The target is Replication protein from Chloroflexota.

Target sequence: MTQIIKTFTPGKEREQLSKAIVITIRNFMRQTEPDADTVDMVAFIILALREISDGIDQSVAAWEKRGYWVKADKYRLEWQWTGEFSSKLGLAFDALEWKTISTLLIEIMHRFGNLKVSDRHRMGKPWMGANLQYQKQRK

Starting binder sequence: RKRERVRRLIRRFRRALERSRELLASSDFEDPAEGGLVDFVLEFAESSYEFLVRNDSDELSDELLDFIEEFVEMREKFVRLQEREERRRR

All structures and binding effects described here are computed predictions, and none has been measured in a laboratory.

The first mutant changes F to L at position 51, in the binder's second helix, and predicted affinity is about the same. F51 lies against target I106, E107 and H110, whereas leucine reaches only H110. New contacts from binder S48 to target I106 and binder M74 to target M29 may compensate. The starting design remains the parent sequence.

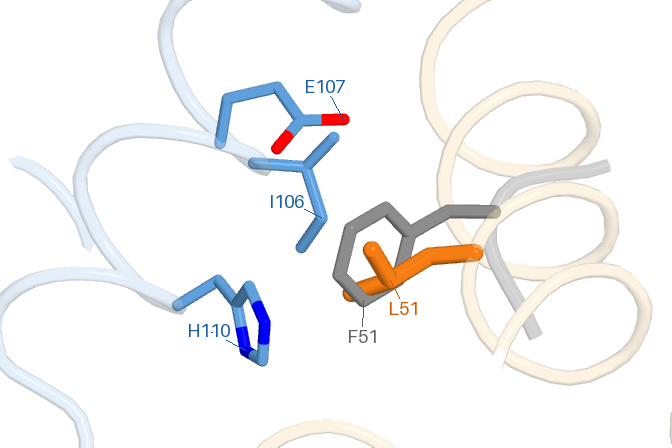
F to L at position 51, with the old side chain gray, the new one orange, and target I106, E107 and H110 blue. Only one of the repeated predictions is pictured each time, with dashes for its possible hydrogen bonds; only those that persist from model to model count as bonds in the text.

With E to L at position 63, in the third helix, predicted binding is weaker. E63 rests against target K116, and the mutant cannot be placed reliably on the target. An acidic side chain probably suits that lysine better than a hydrocarbon does.

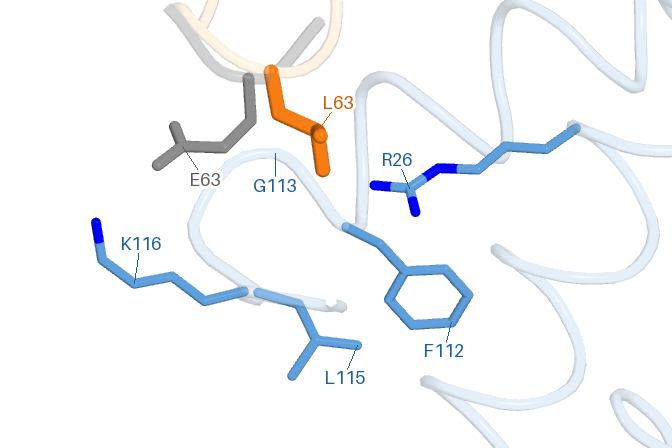
E to L at position 63, with target R26, L115 and K116.

Changing S to Q at position 61, in a binder loop, comes out behind in the prediction. The serine hydrogen-bonds to the backbone of target G113. The mutant's binding mode is uncertain, but glutamine may be too long to make that close bond.

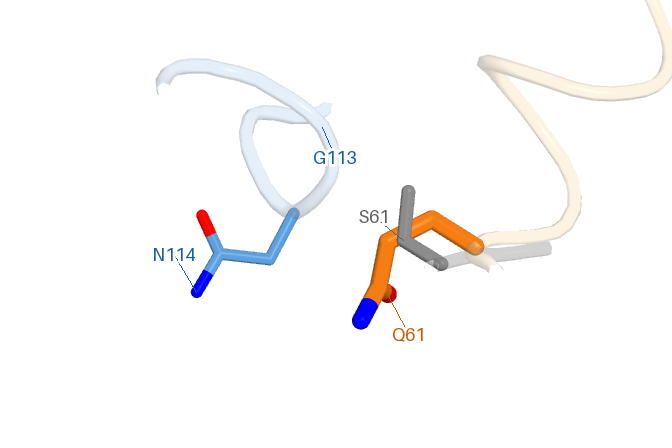
S to Q at position 61, with target G113 and N114.

Predicted affinity falls with E to W at position 70, in the third helix. E70 forms a salt bridge with target R30, which a neutral indole cannot preserve. That loss is a plausible cause, although there is no dependable model of the mutant complex.

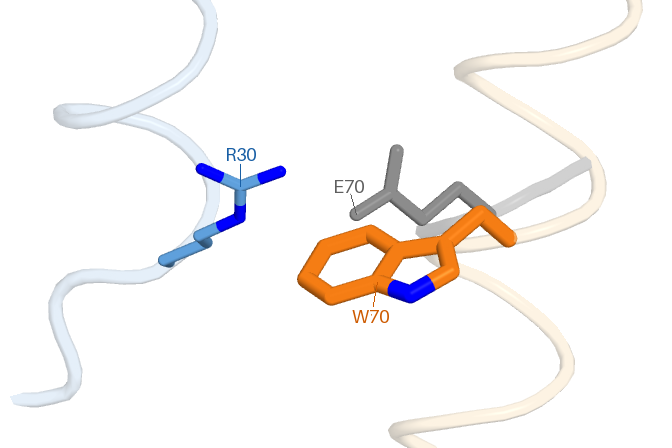
E to W at position 70, with target R30.

The loop change E to D at position 59 leaves predicted binding essentially level. Either acid only grazes target H110, so its length seems to matter little. Binder E63 loses contact with target K116 at no evident cost, and the parent sequence stays as it is.

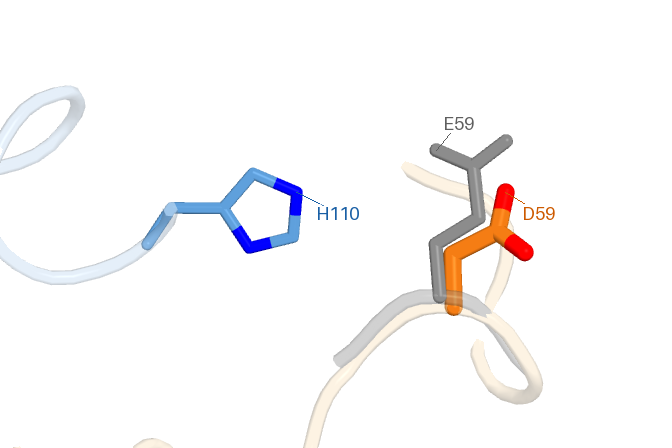
E to D at position 59, with target H110.

Combining S to N at position 61 with F to L at position 67 weakens predicted binding. This replaces both the serine bonded to target G113 and a third-helix ring covering target I25, R26, M29 and M109. Either loss could matter, and the uncertain placement of the mutant does not separate them.

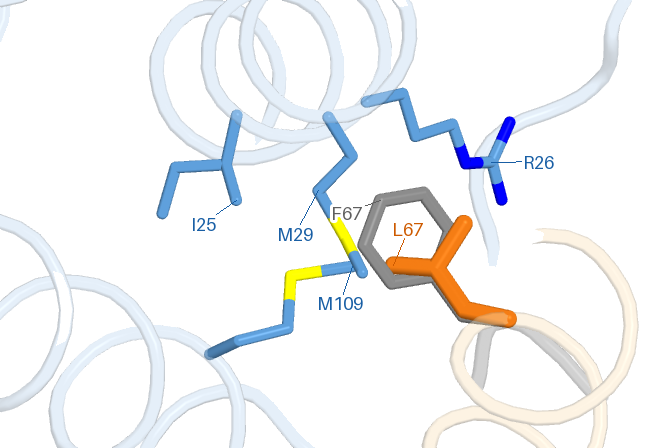
F to L at position 67, with target I25, R26, M29 and M109.

S to L at position 47, in the second helix, lowers predicted affinity. The small serine sits directly against target S102. Leucine may crowd that spot, though the mutant gives no trustworthy pose in which to check.

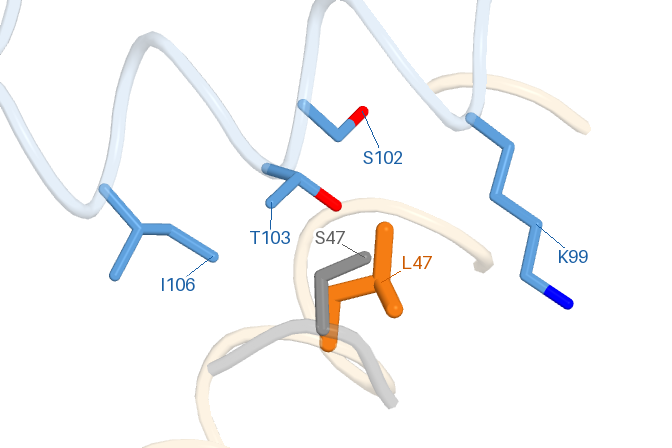
S to L at position 47, with target K99, S102, T103 and I106.

A mutant carrying F to Y at position 44 and E to R at position 70 comes out behind in the prediction. Its geometry is unresolved, but in the parent sequence F44, on the second helix, nestles among target F28, M29, S102 and I106. A hydroxyl could be costly to bury there, while arginine at 70 would face the like charge of target R30. Either change could be responsible.

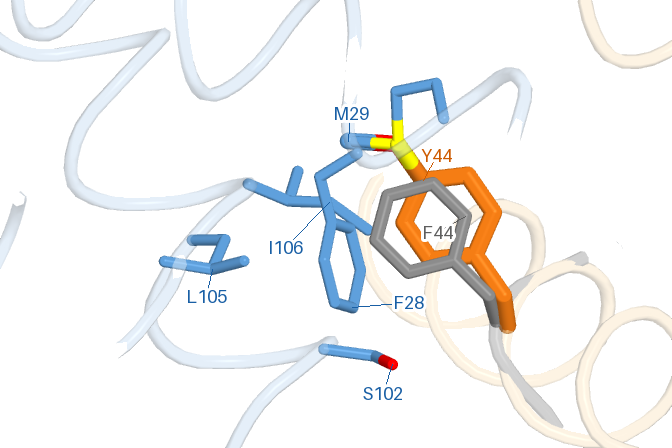
F to Y at position 44, with target F28, M29, S102, L105 and I106.

With L to F at position 64, in the third helix, predicted affinity rises sharply. Leucine touches target M109 and H110, and phenylalanine keeps both while extending to I106. Binder S48 also gains target I106, and binder M74 gains target M29. The larger ring appears to fill this mostly hydrophobic patch more completely. This mutant becomes the parent sequence.

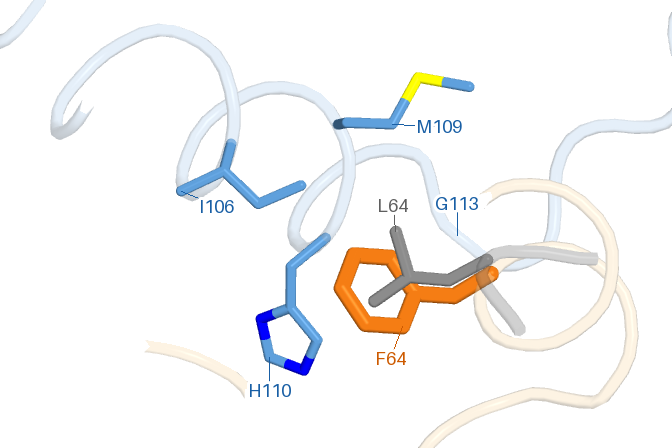
L to F at position 64, with target I106, M109, H110 and G113.

Pairing F to D at position 51 with M to D at position 74 makes predicted binding far weaker. F51 covers target I106, E107 and H110, while M74, in the third helix, meets target M29 and R30. No reliable complex emerges. Carboxylates would be costly to desolvate against these surfaces, and D51 might repel target E107, but the two effects cannot be told apart.

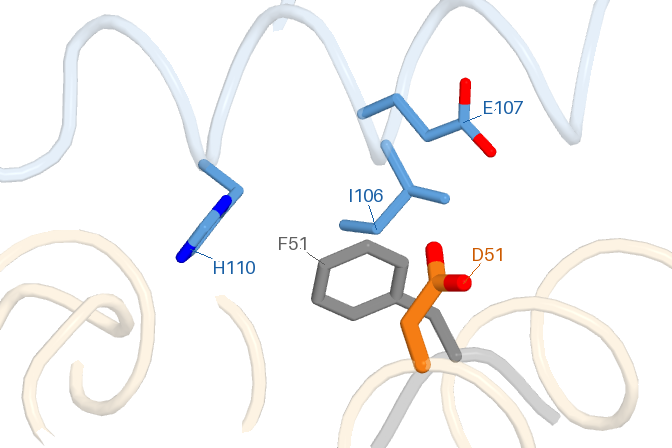
F to D at position 51, overlaid on the parent sequence's pose, with target I106, E107 and H110.

E to R at position 43, in the second helix, reduces predicted affinity. The glutamate lies against target K99, whereas arginine contacts W98 instead. Reversing the charge probably makes the lysine an unfavorable neighbor.

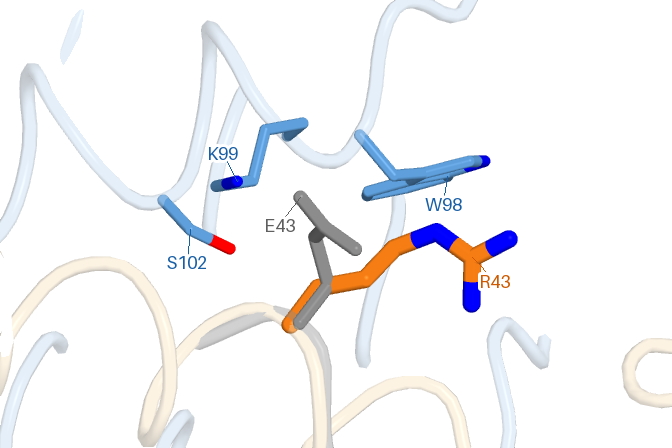
E to R at position 43, with target W98, K99 and S102.

When the change is F to I at position 67, predicted affinity falls steeply. Isoleucine retains target R26, M29 and M109 but loses I25 and I106, and binder E70 no longer touches target M29. The shorter, branched side chain seems unable to span the patch as the ring does.

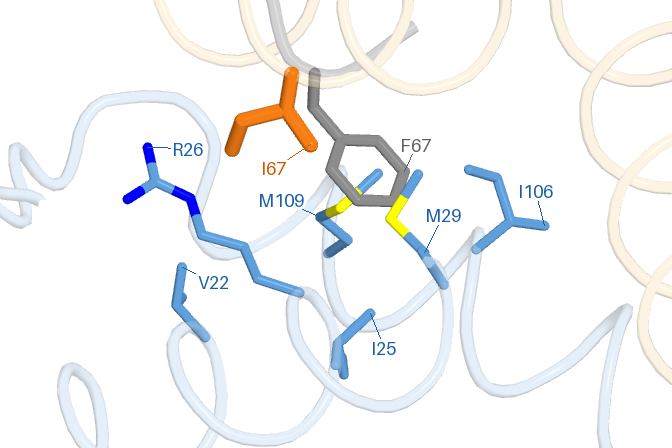
F to I at position 67, with target I25, R26, M29, I106 and M109.

E to W at position 70, now in the parent sequence containing F64, comes out far behind in the prediction. Here E70 leans on target M29 as well as pairing with R30. The mutant again lacks a credible pose, suggesting that bulk is no substitute for the salt bridge.

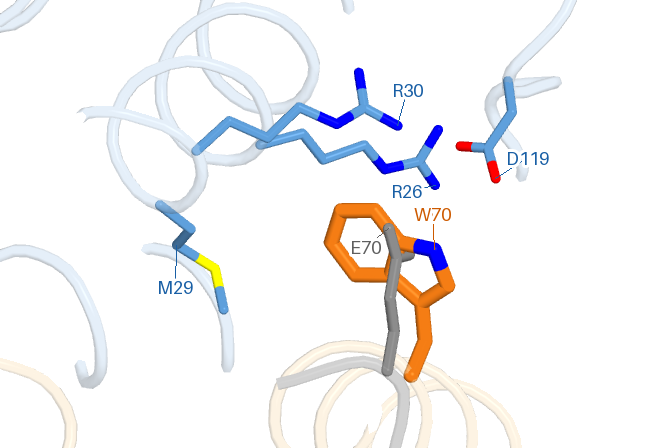
E to W at position 70, with target R26, M29, R30 and D119.

For S to A at position 47, predicted binding is stronger. Both residues touch target S102, so the contacts alone do not explain the gain. Given the leucine result, the site may favor a small side chain, with alanine also avoiding the cost of burying a hydroxyl. A47 joins F64 in the parent sequence.

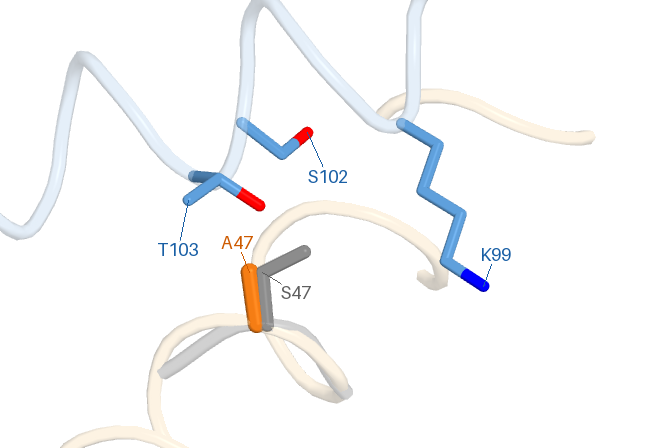
S to A at position 47, with target K99, S102 and T103.

L to T at position 17, in the first helix, weakens predicted binding. Neither residue makes lasting contact with the target, yet the interface shifts. Binder F40 and V41 gain contacts around target T32, while binder E63 loses a salt bridge to K116 and binder F67 loses target I25. The effect is presumably indirect, perhaps because threonine supports the helical fold less well.

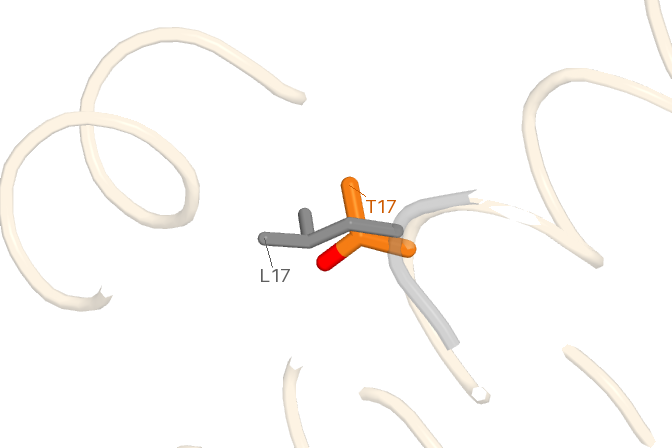
L to T at position 17, with no target residue near enough to draw.

Changing E to Q at position 70 lowers predicted affinity. Glutamine only brushes target R30, losing the salt bridge and the M29 contact, and new contacts from binder F40 and V41 around target T32 do not make up for it. Since the two side chains are nearly the same size, the charge is probably what matters.

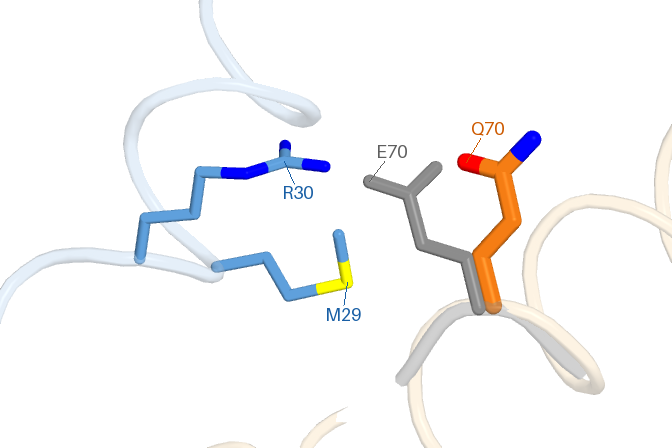
E to Q at position 70, with target M29 and R30.

Together, F to L at position 40 and F to R at position 64 leave predicted binding much weaker. L40, in the second helix, keeps target F28, T38 and W98, trading Q31 and P34 for I101 and a backbone hydrogen bond to S102. R64 hydrogen-bonds to target H110 but gives up I106 and M109, and binder F44, S48 and F51 also lose contacts. The new polar bonds apparently cannot repay the lost packing, though neither change is tested alone.

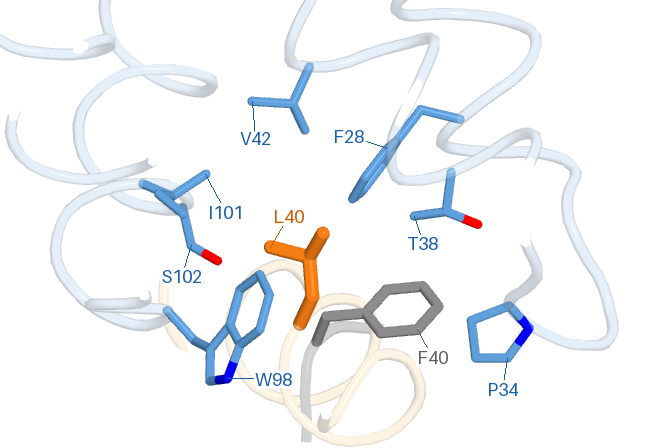
F to L at position 40, with target F28, P34, T38, W98, I101 and S102.

The mutant with L to H at position 37 and M to R at position 74 comes out ahead in the prediction. In a binder loop, H37 only skims target P34, where leucine sits more snugly. R74 loses target M29 and stays against R30 despite their like charges, while binder V38 gains target W98. These contacts do not readily explain the improvement, and neither change can claim it alone. Both are kept.

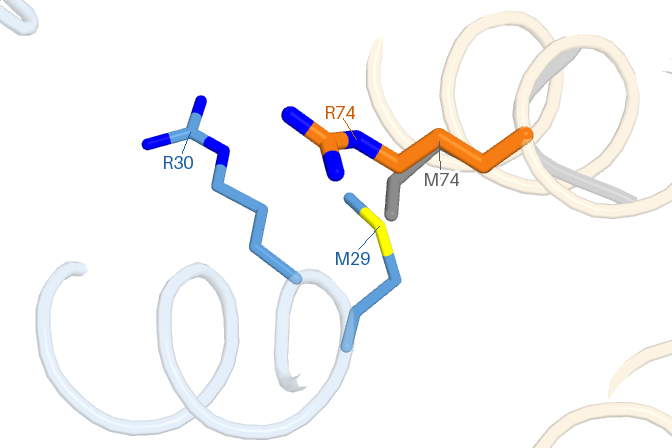
M to R at position 74, with target M29 and R30.

The best design therefore carries H37, A47, F64 and R74, and its predicted binding is far stronger than that of the starting design.

Final binder sequence: RKRERVRRLIRRFRRALERSRELLASSDFEDPAEGGHVDFVLEFAEASYEFLVRNDSDELSDEFLDFIEEFVERREKFVRLQEREERRRR

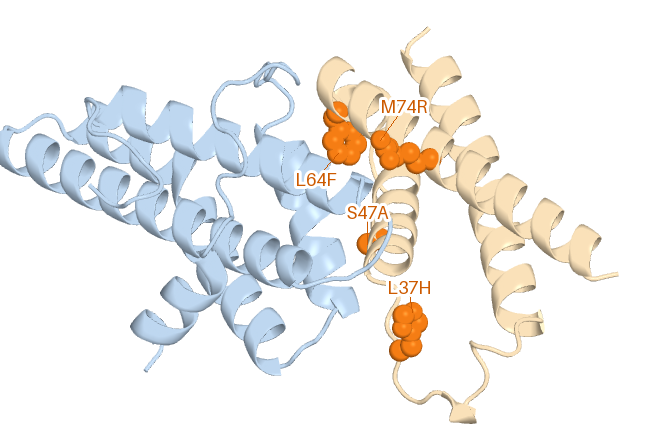
The whole final complex, with the target pale blue, the binder pale orange and the side chains that differ from the start as orange spheres.

The predictions favor a binder that lays aromatic side chains across the target's helical surface around M29, I106 and M109. The evidence is clearest at binder positions 64 and 67, where phenylalanine outperforms leucine and isoleucine, respectively. Binder F44 and F71 share that surface and F40 extends the interface to target P34 and W98, though no mutant isolates their contributions. Position 51 accepts either phenylalanine or leucine, and position 47 does best with a small alanine against target S102.

Around this core, the predictions favor glutamates at binder positions 70, 63 and 43, facing target R30, K116 and K99, along with a short serine at 61 for the G113 backbone and leucine at 17, away from the interface. H37 and R74 are supported only as a pair. The changes to avoid are shrinking the rings at 64 and 67, adding bulk at 47, removing those acidic charges and, more tentatively, putting charged side chains at 51 or 64.